# Antibody Fv mutants against a COMM domain-containing protein

The target is a COMM domain-containing protein: MQLHFTKDVLPDSVSTDFQNLNKLNEQQFLCLIEILFQFLLEPKETERFMQKLTEFAGQHGMSAGPLRNLMKSVLLVPQGALKKNLTTEQIREDLVTLGLYEDKSALFSQQWGEHYAALSRLAVGQTLMVNQLVDMEWKFGVTVGTSEIYKVGNIFLQLKLVVRKGNSTENIYMELTLPQFYNFLHEMERAKASMECFS

The starting Fv, numbered sequentially along each chain, is: VH: EVQLVQSGAEVKKPGASVKVSCKASGYTFTDYFIHWVRQAPGQGLEWIGYIDMFFGITTYRRKFQGRVTMTADTSTSTVYMELSSLRSEDTAVYYCARALGRHSPWDFDYWGQGTLVTVSS VL: DVQVTQSPSSLSASVGDRVTITCRSSQSVVRSRGKDLLSWYLHKPGKAPQLLIYEASTRASGVPDRFSGSGSGTDFTLTISSLQPEDFATYYCQQFYDGVLTFGQGTKVEIK

A model of the two together, with the target as the first chain:
């Protein structure tokens, strides 16, 4: 079994847990995945996450205990994918390898792509709160629609952050739309203010 | 050894209900779906629905929705299929079936012996 | 609802003949790990159905290699390379989509 999100050998129960997700219909699966991604955006809210899983189970006539337990295995994929900056296709491939049906794997990877910018910004913000920012570079880009010459493409910003970790530096790369960039600047100002209060 | 043992034949009048049991043994009951399939005289196989004991989910073919209820008793490893508002066209042999593997809920390698349900005036 | 149609509905054949049965589904079957979730069964009166092929092309345990399955998406084929006396039966394809299973109407293979 070759996976992108981890190099570790996983217990067989992880693949079994993903295969039990195949028992959900599409509507149930999509609702569950949204609960998962909402938790990933607020990872300190474990009790709320477990409460939402219990509510989901009750709404669909399901046993809540088994659901809560298997979701711990399911979390491994998006958490590993975020740490390794996996593409949407790499996540989809990993889910298929774990035994999730190909249609559900496509739905999961699509939802991950929709949430990735927010999850990535949270990870960058946590890194910058712990580490010292040394330098920042940026440039604009434009995406162009292939089928219509009159459409204006989306403007994006490619951002390079140089961050000090102990005695070394690391580069962090990200792409942002203009609204995302303004939100990033707002988050950075909040983080700076928080750090100044610790003295 | 995997076994599915069904309850005996039933004779019912139109409008009544029937409850067929399927007792499973030889495997971990909650790891698999149990499906119900019937065959009316001179007809092909017709899938009715399944019950999943892991989540407790049931799924039924649309034509049976509202008339069929599947339940399980995990303490006795027994699944029940109840069909209500019986009609003469519900006369059939009813089978329970289990998939070959935990990951393949559609390839029924283990079948019960069948239960004849006869609906007549 | 998904419609599953087998062709032919019946056929007459002699021992040793090559037999081909087709199965068409109105919806692409669900896929798992690159395999289409379509199964073939053999059914004789008075007995429970017997699984022959699953995942479109994989023989079930104990099934002779004269049985083979092929196809993908919506179109599938069961082939019996050299018909034997025990192969006279009714054959069903079965597909799976979004938690719902659908059998084809059946193909009866009779002795000529």

All structures here are computer models, and the effects on binding are predicted from them rather than measured.

1. Heavy-chain F55Y/light-chain S32E is predicted to be severely damaging. In the starting design, our first baseline, heavy-chain Phe55 lies against the target's Asn20, Lys23, Leu24, Met62, Leu67 and Leu70, and light-chain Ser32 against target Tyr101. The mutant cannot be placed reliably. A hydroxyl in a largely hydrophobic site could be responsible, as could a new carboxylate near target Glu102.

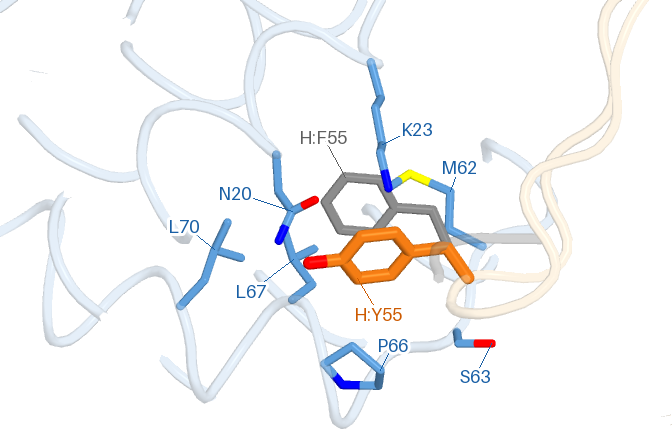
Heavy-chain F55Y overlaid on the baseline pose near target Met62, Leu67 and Leu70, with the old side chain gray, the new one orange and the target blue. Here and below, any dashes link polar atoms that lie close in one sampled model; the description keeps to bonds found in a majority of the models.

2. Light-chain R31Y greatly reduces predicted binding. The arginine holds target Glu102 through packing, a salt bridge and a hydrogen bond between backbones. No dependable pose emerges with tyrosine, so we can only infer that a bulky neutral ring suits this acidic spot poorly.

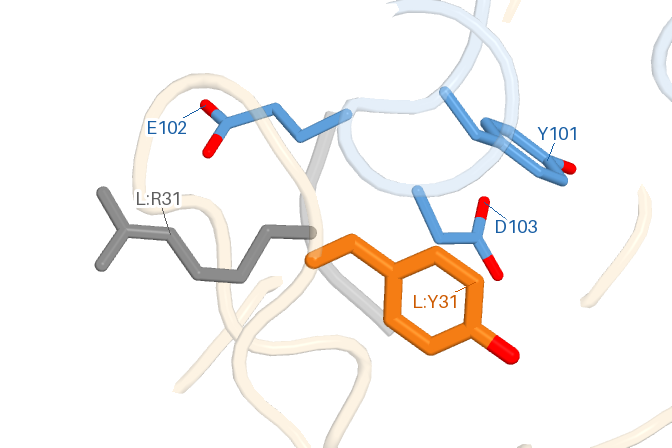
Light-chain R31Y overlaid on the baseline pose, with target Tyr101, Glu102 and Asp103.

3. With light-chain R31K/G99N, predicted affinity increases sharply. Light-chain Lys31 keeps the packing and backbone hydrogen bond with target Glu102, though not the salt bridge. Where glycine made no lasting contact, light-chain Asn99 hydrogen-bonds to the target backbone at Asn22, Lys23 and Leu24 and rests against Asn25. These additions plausibly explain the gain, but neither mutation is tested alone. Both enter the baseline.

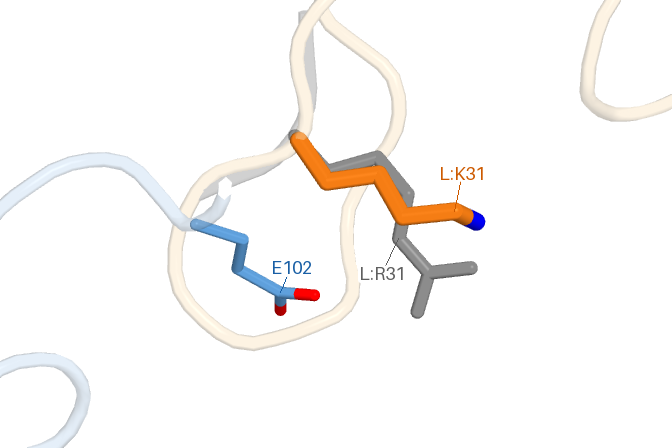
Light-chain R31K beside target Glu102.

4. Predicted binding is much reduced by heavy-chain Y50S/light-chain R33F. The serine loses the hydrogen bond that heavy-chain Tyr50 made to the backbone of target Lys23. Light-chain Arg33 touched target Val96 and bonded to the Thr97 backbone, whereas phenylalanine lies against target Gln19, Leu98 and Gly99. Hydrogen bonds to target Tyr101 and Glu102 also disappear, and new ones from heavy-chain His103 apparently do not compensate.

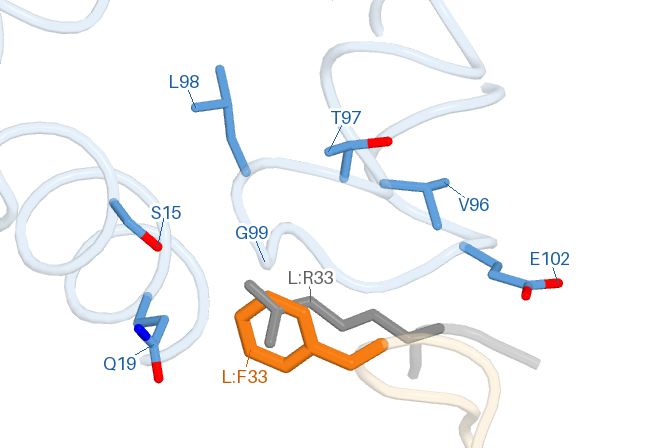
Light-chain R33F among target Gln19, Val96, Thr97, Leu98 and Gly99.

5. Heavy-chain G56A is predicted to be tolerated. Glycine only grazes target Gly61, and alanine adds an equally faint contact with Ser63. The methyl group seems to fit without contributing much, and the baseline keeps glycine.

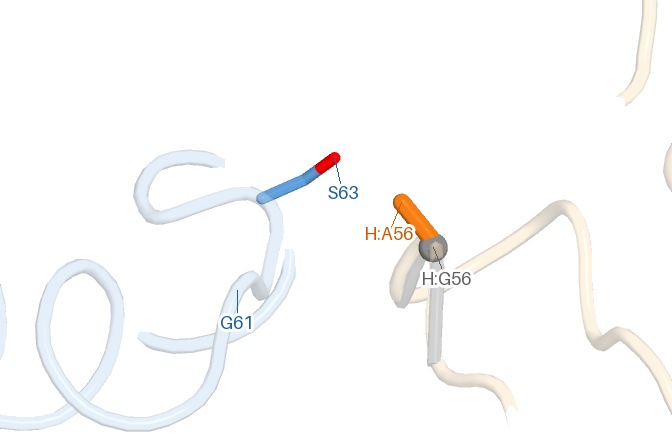
Heavy-chain G56A near target Gly61 and Ser63.

6. Predicted affinity decreases with light-chain V30N/L37F. Light-chain Val30 sat against target Tyr101 and Asp103, and asparagine exchanges that packing for a hydrogen bond to Asp103. Light-chain Phe37 meets target Tyr101, as the leucine did. Lost nonpolar cover on the tyrosine may be the cost, although the bulkier phenylalanine could also contribute.

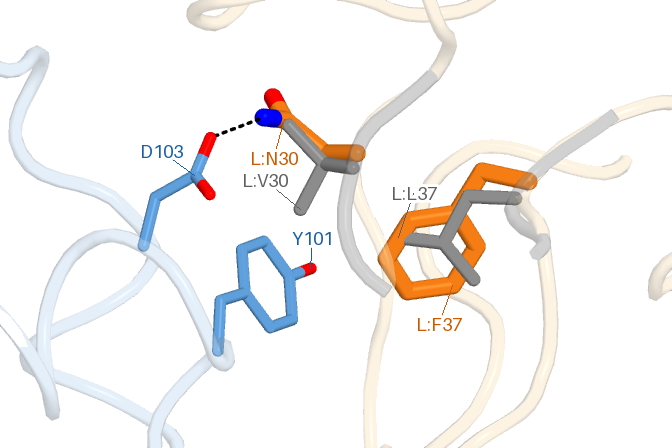
Light-chain V30N/L37F with target Tyr101 and Asp103.

7. Heavy-chain F55Y, now on its own, reduces predicted binding. Tyrosine keeps the backbone hydrogen bond with target Ser63, adds a bond to Asn20 and reaches Pro66, but no longer contacts Lys23, Met62 or Leu67. Neighbouring heavy-chain Phe54 also loses target Asn20. Satisfying the hydroxyl probably draws the ring out of its hydrophobic seat.

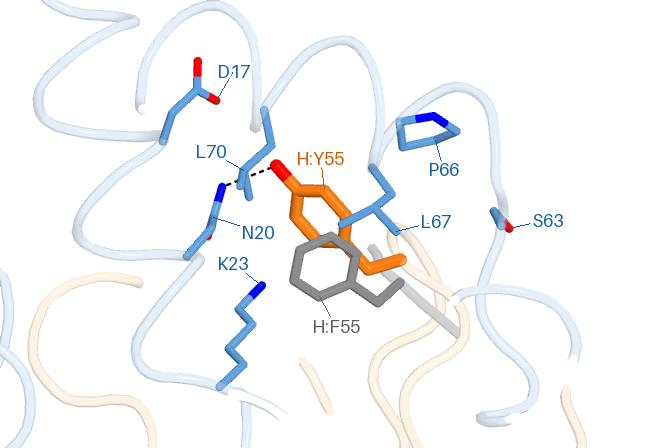
Heavy-chain F55Y among target Asn20, Lys23, Ser63, Pro66, Leu67 and Leu70.

8. The heavy-chain F54H/light-chain D98Y mutant has far lower predicted affinity. In the baseline, heavy-chain Phe54 covers target Asn20 and Pro66, while light-chain Asp98 hydrogen-bonds to the backbone of target Glu26 despite their like charges. The mutant's pose is uncertain, so contacts cannot tell us whether the more polar histidine, the larger tyrosine or both are at fault.

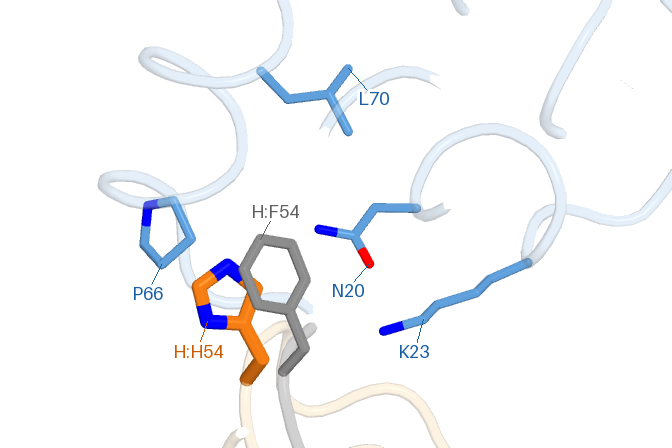
Heavy-chain F54H with target Asn20, Lys23, Pro66 and Leu70.

9. Heavy-chain W106L/light-chain S32I is predicted to be highly damaging. Both original residues lean on target Tyr101, and the tryptophan also hydrogen-bonds to it. A leucine side chain cannot make that bond, and isoleucine may crowd the space serine occupied. Without a trustworthy model of the bound mutant, both explanations remain conjecture.

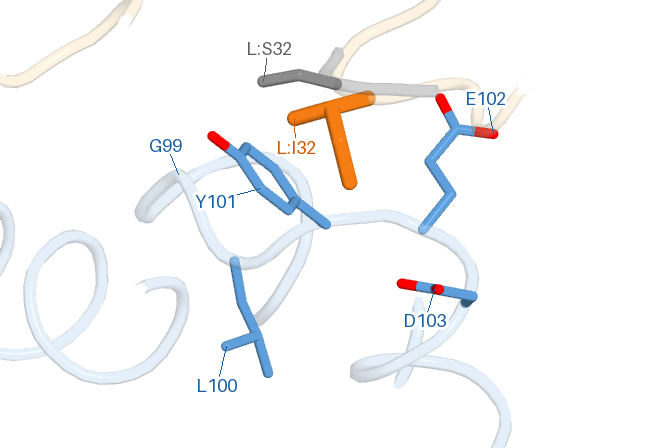
Light-chain S32I overlaid on the baseline pose, beside target Gly99 through Asp103.

10. Predicted binding is improved by heavy-chain F33D. Phenylalanine simply lay against target Lys23, whereas aspartate forms a salt bridge with it. That lysine also pairs with heavy-chain Asp52, so a second carboxylate probably complements its charge better than a ring does. Nearby, heavy-chain Phe54 gains target Leu70, and heavy-chain Phe55 trades target Leu67 for Leu24. This mutant becomes the baseline.

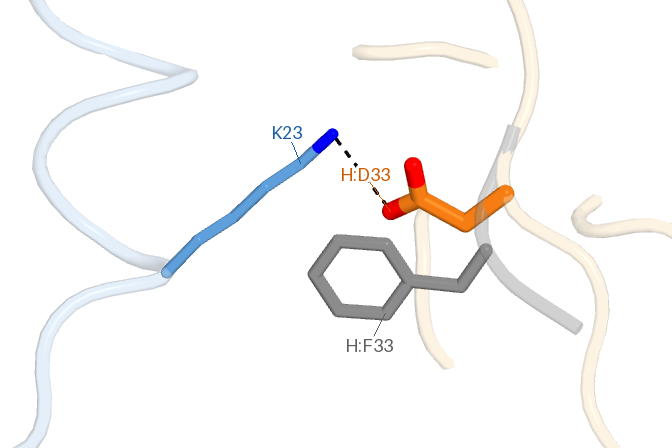
Heavy-chain F33D beside target Lys23.

11. Light-chain N99L leaves predicted binding essentially unchanged. In this baseline the asparagine bonds to the backbone of target Lys23 and touches Asn25. Leucine gives up the bond but fits against target Lys23, Leu24 and Asn25, so broader packing seems to make up the difference. Asparagine stays.

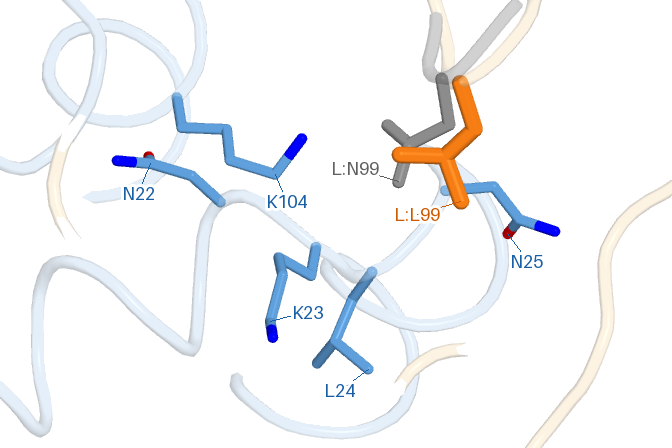
Light-chain N99L alongside target Asn22, Lys23, Leu24 and Asn25.

12. Heavy-chain I57S/G101D is predicted to be advantageous. The isoleucine rested on target Met62, while serine only brushes His60, Gly61 and Met62. Heavy-chain position 101 has no consistent target contact before or after, so direct contacts do not explain the gain. The effect may be indirect: heavy-chain Phe55 regains target Leu67 and adds a hydrogen bond to Ser63, while heavy-chain Trp106 replaces it against target Lys23. Both mutations are carried forward.

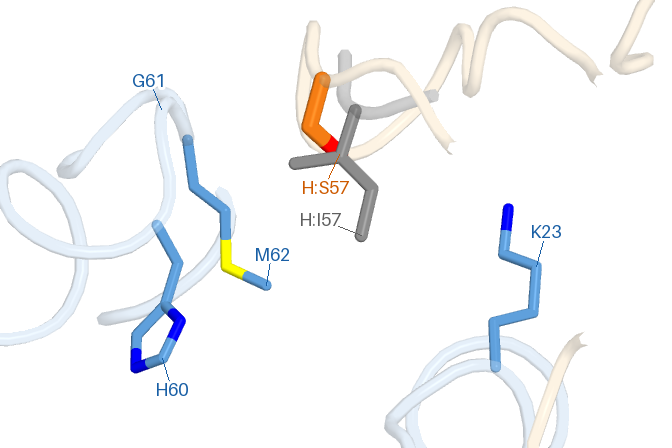
Heavy-chain I57S with target Lys23, His60, Gly61 and Met62.

13. Predicted affinity holds about level with heavy-chain H103N. Histidine now only skims target Ser15 and Gln19, and asparagine skims Gln19 alone, so there appears to be little to lose. The baseline retains histidine.

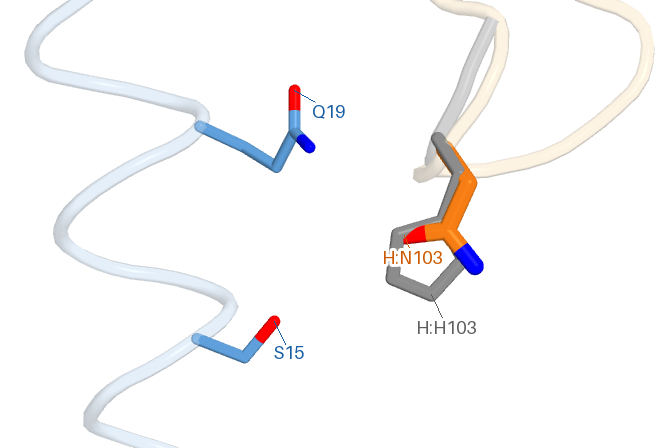
Heavy-chain H103N near target Ser15 and Gln19.

14. Heavy-chain D33T decreases predicted affinity. The salt bridge to target Lys23 is gone, and threonine scarcely reaches the lysine. Aspartate has now outranked both a large aromatic residue and a small polar one, which suggests that its charge matters more than its size.

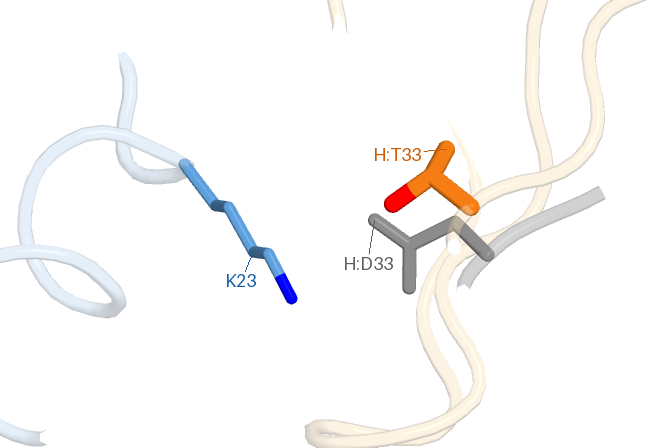
Heavy-chain D33T beside target Lys23.

The best design overall is mutant 12, which carries heavy-chain F33D/I57S/G101D and light-chain R31K/G99N. Its interface is modelled with confidence, and its predicted binding is greatly improved over the start.

Its sequence is: VH: EVQLVQSGAEVKKPGASVKVSCKASGYTFTDYDIHWVRQAPGQGLEWIGYIDMFFGSTTYRRKFQGRVTMTADTSTSTVYMELSSLRSEDTAVYYCARALDRHSPWDFDYWGQGTLVTVSS VL: DVQVTQSPSSLSASVGDRVTITCRSSQSVVKSRGKDLLSWYLHKPGKAPQLLIYEASTRASGVPDRFSGSGSGTDFTLTISSLQPEDFATYYCQQFYDNVLTFGQGTKVEIK

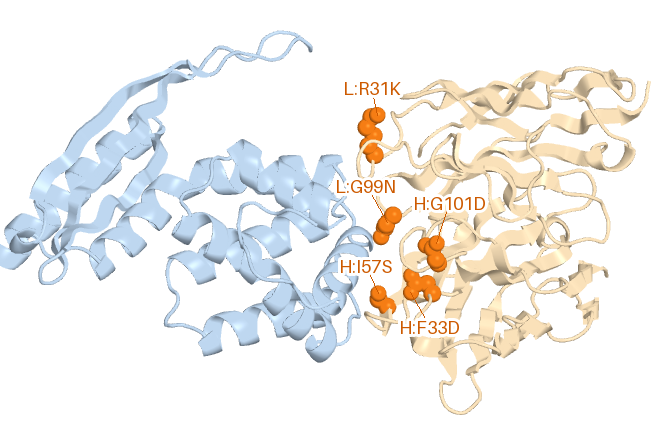
The final complex, with the target pale blue, the Fv pale orange and the side chains that differ from the start as orange spheres.

The predictions favor a binder that engages three parts of this target. At target Lys23, they favor carboxylates at heavy-chain positions 33 and 52, with light-chain position 99 reaching target Lys23 to Asn25 through either asparagine's hydrogen bonding or leucine's packing. On the target's hydrophobic patch of Met62, Pro66, Leu67 and Leu70, they favor phenylalanine at heavy-chain position 55 and probably at 54. Around target Tyr101, the preferred arrangement is heavy-chain Trp106 with light-chain Val30, Ser32, Leu37 and Phe96. Beside these sit long basic side chains, light-chain Lys31 at target Glu102 and light-chain Arg33 at the backbone of target Thr97.

The clearest things to avoid are tyrosine at heavy-chain 55 or light-chain 31, and loss of the charge at heavy-chain 33. Disturbing the residues around target Tyr101, or replacing heavy-chain Tyr50, light-chain Arg33 or light-chain Asp98, also looks risky, though that evidence comes only from paired mutations. Heavy-chain positions 56 and 103 lie at the rim and accept modest substitutions with little change in predicted binding.